The target is a haloacid dehalogenase from a Candidatus Lambdaproteobacteria bacterium.

Target sequence: MSVWASYAGITAEELVPRFSLQDKDHERFERGEITSAHFFNSVRETLRIDITNAQFLEGWNSVFVGEITGIDDVVKRASLRYPLYVFSNTTLPHHVVWQNLCPELLTKFKKIFVSYELGLRKPDEEAFYAVAEAIGEPIHQILFFDDSPENVAVASRLGMQIVEVKTVQDVKERLELLL

Starting minibinder, 63 residues: MDTLDGDRAIIIIDIDLLLKSRVSRKNESNPIFRELKAAARRNSSLRMLFLALFGDDDDEVQR

The binder's first strand pairs with target strands around Tyr85 and Leu143, and its second runs along target Val65 and Gly66. Its second helix lies against target Trp4, Phe19 and Trp60. All structures and outcomes here are model predictions, untested by experiment.

## Round 1: M48H

The M48H variant is predicted to perform better against the target than the starting design. In the binder's second helix, histidine keeps methionine's packing on target Trp60, Phe64 and His94 but leaves His26. A compact ring may suit these aromatic neighbours, though the contacts do not establish why. This becomes the incumbent.

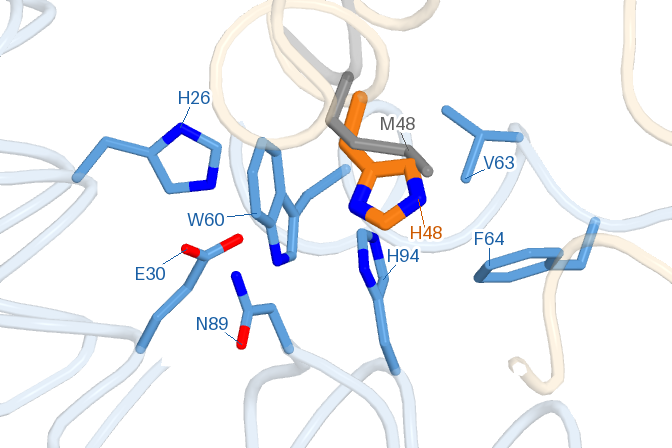
M48H near target Trp60, Phe64 and His94, with the old side chain gray, the new one orange and target residues blue. The close-ups each come from a single predicted structure, whose polar contacts are dashed; a bond that most other predictions lack is treated as absent in the text.

## Round 2: D5G + L18E + F54H

The variant's predicted hold is far looser than the incumbent's. No reliable pose emerges. In the incumbent, binder Leu18 rests on target Ile71, Leu105 and Phe109, and binder Phe54 on target Ala12, Leu15, Val16 and Phe19. Polar replacements plausibly suit neither hydrophobic patch, while binder Asp5 has no lasting contact to lose. The edits are dropped.

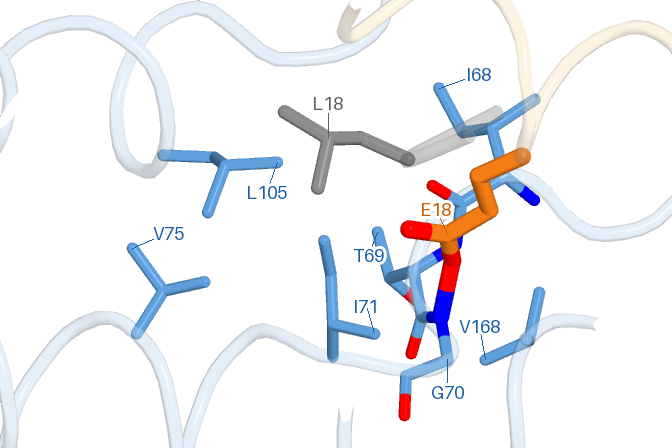
L18E near target Ile68, Ile71 and Leu105.

## Round 3: I32R

I32R likely favors complex formation and is kept. In the binder's first helix, arginine touches target Val16 just as isoleucine does, and binder Arg42 picks up target Pro149. The local contacts leave the gain unexplained.

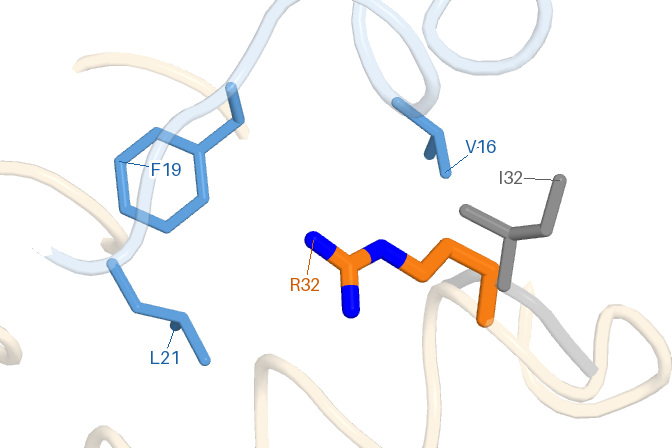
I32R near target Val16, Phe19 and Leu21.

## Round 4: A9G + I12L + L46Q

Predicted recognition of the target about equals that of the incumbent, which stays. In the binder's first strand, Leu12 trades target Ile135 for Tyr85, Val131 and Met160. Binder Gly9 only grazes target Tyr82, where alanine packs, and binder Gln46 retains target Leu21. Small effects may cancel.

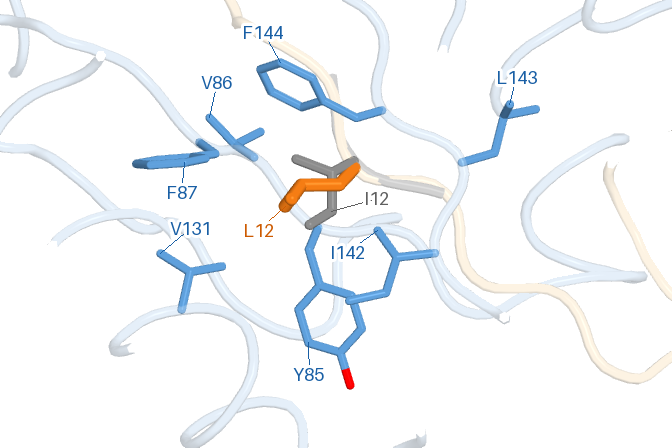
I12L near target Tyr85, Phe87, Val131 and Phe144.

## Round 5: I10L + I11Y + I12M + A52H

The computed binding outcome is a large loss, and the incumbent stays. The binder's first strand keeps its backbone pairing and much of its packing, with Tyr11 adding target Leu143. Binder His52 extends beyond alanine's contacts with target Trp4 and Trp60 to Gly59, Val63 and His94. The larger side chains may crowd their sites, but no single edit can be blamed.

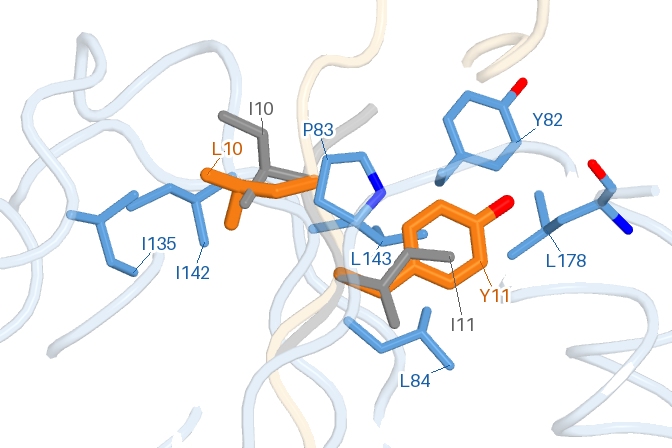
I11Y and I10L near target Tyr82, Leu84, Ile142 and Leu143.

## Round 6: I15L

The I15L variant is predicted to perform on par with the incumbent and is not kept. In the loop after the binder's first strand, leucine retains target Trp98 and the backbone hydrogen bond to Ser88, while shifting its packing from Ser88 to Val86. Either isomer appears to fit.

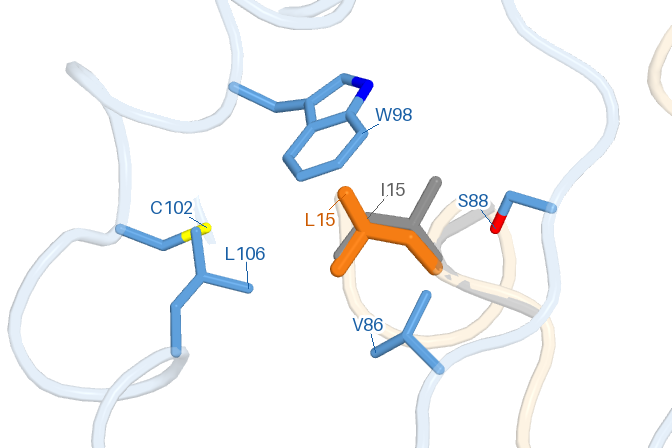
I15L near target Val86, Ser88 and Trp98.

## Round 7: I10K + R22K + R47I + L51F

The modelled hold is looser than the incumbent's, so the set is dropped. Binder Lys10 gains a salt bridge to target Glu137 but gives up packing on Tyr85, Gln141 and Ile142. Binder Ile47 loses arginine's salt bridge to target Asp147. Either sacrifice could matter, whereas binder Lys22 and Phe51 stay with target Ser62 and Val63.

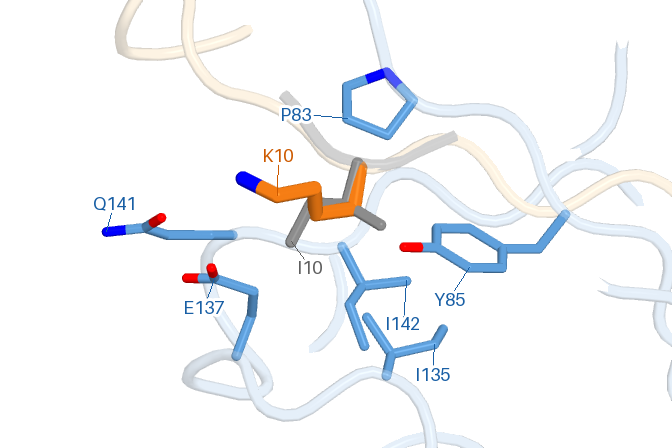
I10K near target Tyr85, Glu137 and Ile142.

## Round 8: A52E

A52E likely disfavors complex formation strongly and is rejected. In the binder's second helix, glutamate adds hydrogen bonds to target Ser2 and the backbone of Val3 and Trp4, but loses alanine's packing on Trp60. Those bonds probably cannot repay placing a larger, charged group between the tryptophans. His52 also belongs to a large loss, consistent with a need for a small side chain.

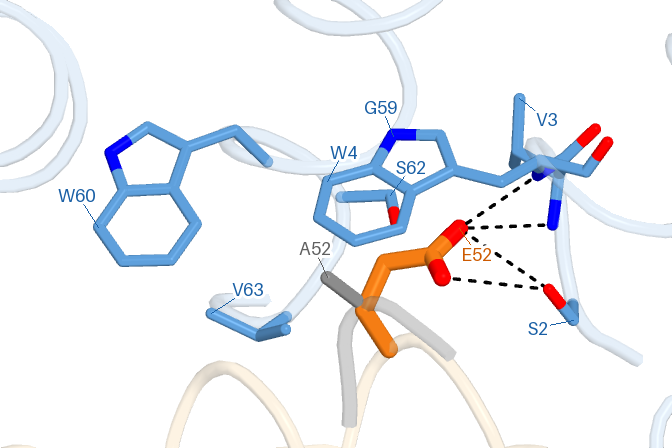
A52E near target Ser2, Trp4 and Trp60.

## Round 9: G6P + I12L + I15A + Q62D

Predicted recognition improves, making this the incumbent. Binder Pro6 gains a backbone hydrogen bond to target Tyr82, and nearby binder residues reach target His140 and Gln141, perhaps because proline stiffens the loop. Binder Leu12 repacks as in round 4. Binder Ala15 keeps target Trp98 but leaves Ser88, and position 62 still lacks a stable contact. The credit belongs to the set.

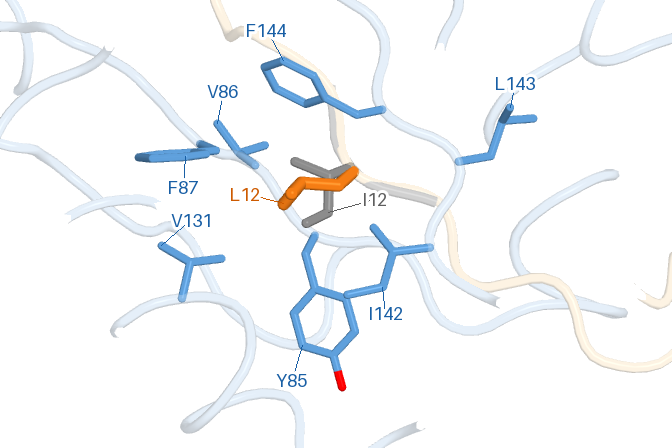
I12L near target Tyr85, Val131, Ile142 and Phe144.

## Round 10: I11L

The computed binding outcome is a wash, and the incumbent stays. Leucine preserves the binder strand's pairing and its contacts with target Leu84 and Leu143, exchanging Phe145 and Leu175 for Tyr82 and Leu178. One hydrophobic arrangement seems to replace another.

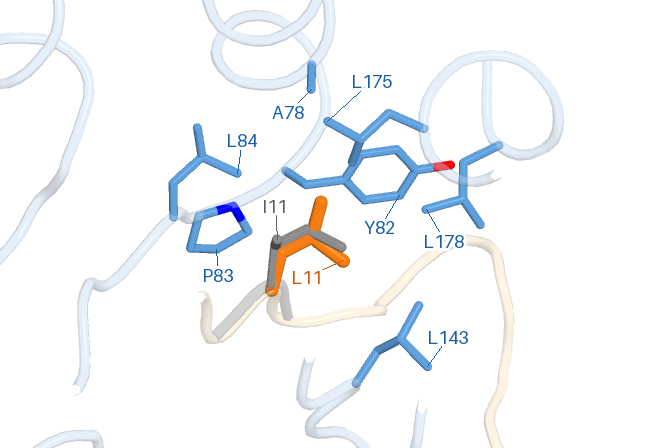
I11L near target Tyr82, Leu84, Leu143 and Leu178.

## Round 11: K20R + L49R + D57P

This variant is predicted to outperform the incumbent and replaces it. In the binder's second helix, Arg49 keeps leucine's contacts with target Phe19 and Trp60, trading Trp4 for His26 and Phe39. It also forms a salt bridge with target Asp23 and hydrogen bonds to the backbone of Ser20 and Leu21. Arginine's long stem and charged tip plausibly suit this mixed site, though the edit is not tested alone. Binder Arg20 keeps its strand pairing but loses lysine's hydrogen bond to target Thr69. Binder Pro57 only brushes the target's N-terminus.

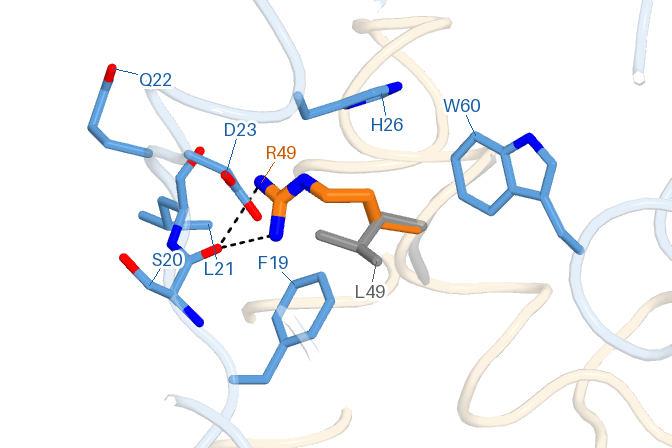
L49R near target Phe19, Asp23, His26 and Trp60.

## Round 12: R8Q + L19H + R20H + N27P

The predicted hold is looser than the incumbent's, and the edits are discarded. In the binder's second strand, His19 still meets target Phe64 and Trp98, now with a more polar group. Binder His20 keeps its backbone pairing but stops packing on target Gly66 and Glu67. Either change might contribute. Binder Gln8 retains its backbone bond to target Gln141, and position 27 has little contact to lose.

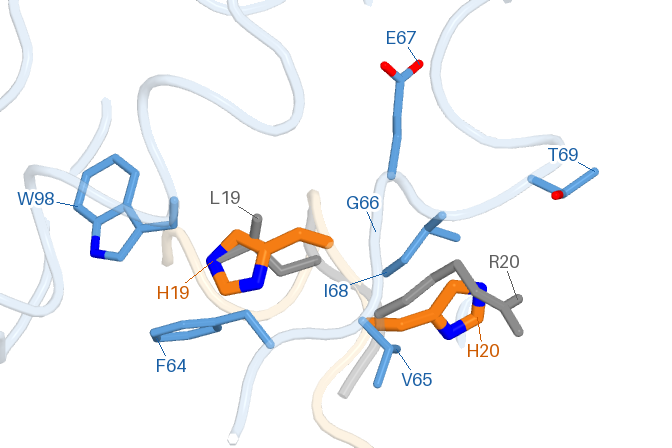
R20H and L19H near target Phe64, Glu67, Ile68 and Trp98.

## Round 13: A9I + L19G + N43R

A9I + L19G + N43R likely disfavors complex formation strongly, so the incumbent stays. The pose shifts, and binder Gly19 loses leucine's packing on target Phe64 and Trp98. Removing that side chain, while loosening the strand, is a plausible cause. Binder Ile9 adds target Leu143, and position 43 remains at the interface's fringe.

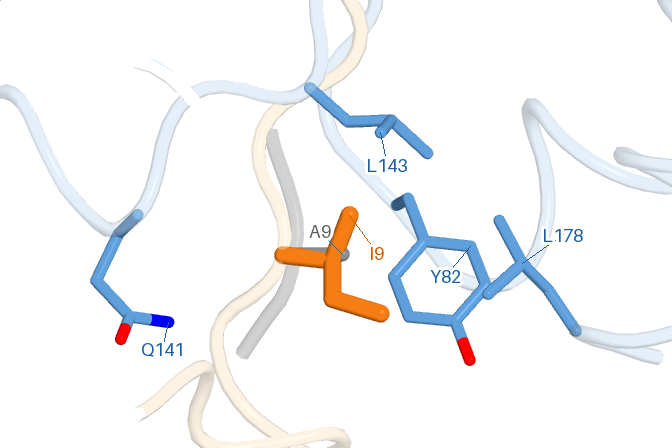
A9I near target Tyr82, Leu143 and Leu178.

## Round 14: R22M

Predicted recognition roughly matches the incumbent's, and the edit is not kept. Just after the binder's second strand, methionine loses arginine's hydrogen bond to target Ser62 but packs on it instead. The backbone bond to target Val63 survives, and the positive charge appears dispensable.

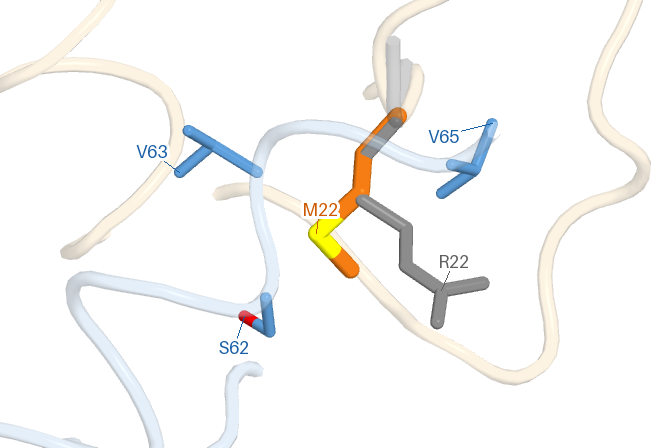
R22M near target Ser62, Val63 and Val65.

## Round 15: I10M + L19R + S44K + L46M

The computed binding outcome is a large loss, leaving the incumbent in place. Binder Lys44 gains salt bridges to target Asp146 and Asp147, and binder Met46 keeps leucine's contacts. However, binder Met10 loses packing on target Tyr85 and Gln141. Binder Arg19 brings charge against target Phe64 and Trp98, a possible burial cost despite its new hydrogen bond to Ser88.

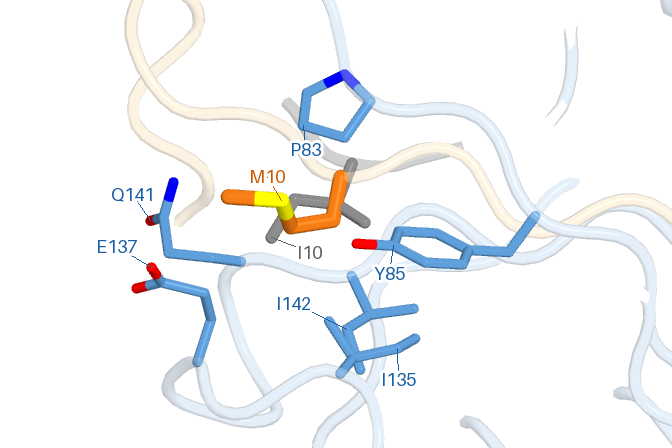
I10M near target Tyr85, Ile135, Gln141 and Ile142.

## Round 16: L4R + D5W + R20E + R42M

This variant is predicted to perform worse than the incumbent and is dropped. Binder Glu20 stops packing on target Glu67, possibly through charge repulsion. Binder Met42 forfeits the salt bridge to target Glu164 and the hydrogen bond to Val165. Binder Trp5 finds target Leu143, Gln161 and Leu178, but Arg4 loses its contacts and the loop's backbone bonds to target Tyr82 and Gln141 disappear.

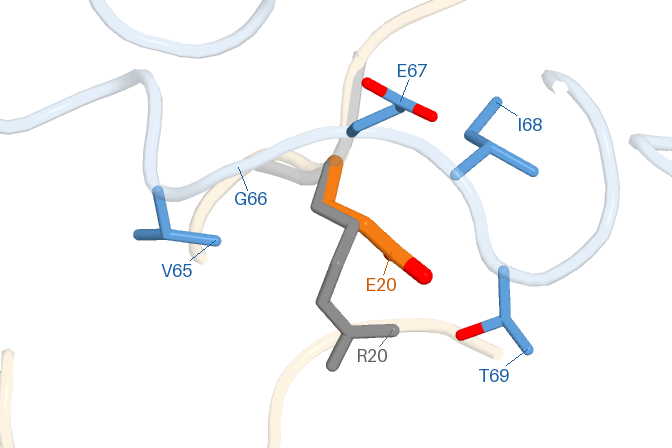
R20E near target Gly66, Glu67 and Ile68.

## What the target wants

The best design comes from round 11 and is predicted to bind far better than the start, with a confidently modelled interface. It carries G6P + I12L + I15A + K20R + I32R + M48H + L49R + D57P + Q62D.

Final sequence: MDTLDPDRAIILIDADLLLRSRVSRKNESNPRFRELKAAARRNSSLRHRFLALFGDPDDEVDR

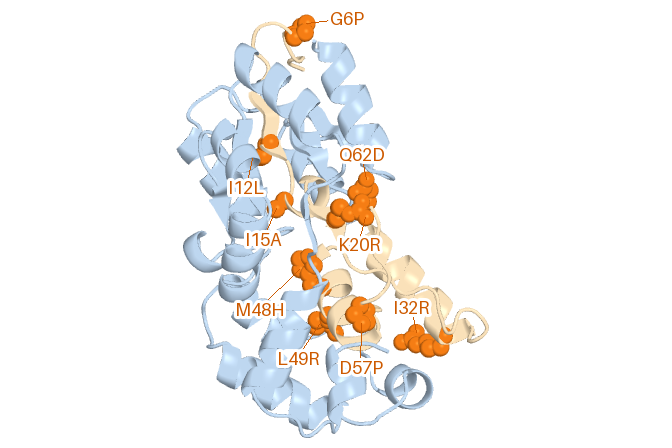
The final complex, with the target pale blue, the binder pale orange and side chains changed from the start as orange spheres.

The predictions favor backbone pairing along both binder strands, supported by branched aliphatic side chains at binder positions 10 to 13, 18 and 19. Isoleucine or leucine fits at 11 and 12. Every replacement of binder Ile10 or Leu19 accompanies a loss, although always alongside other edits. Binder positions 15 and 22 are more forgiving.

In the binder's second helix, the predictions favor histidine at 48 and a small alanine at 52, facing target Trp4 and Trp60. The best model also has hydrophobic Phe54 against target Leu15 and Phe19. It places binder Arg20, Arg42, Arg47 and Arg49 near target Glu67, Glu164, Asp147 and Asp23, respectively, and arginine is favored at binder position 32 for less evident reasons.

The clearest thing to avoid is glutamate at binder position 52. Grouped edits also argue against bulk there, polar groups at 18, 19 or 54, and glycine at 19. New hydrogen bonds and salt bridges do not guarantee a predicted gain, particularly when they come at the expense of hydrophobic packing.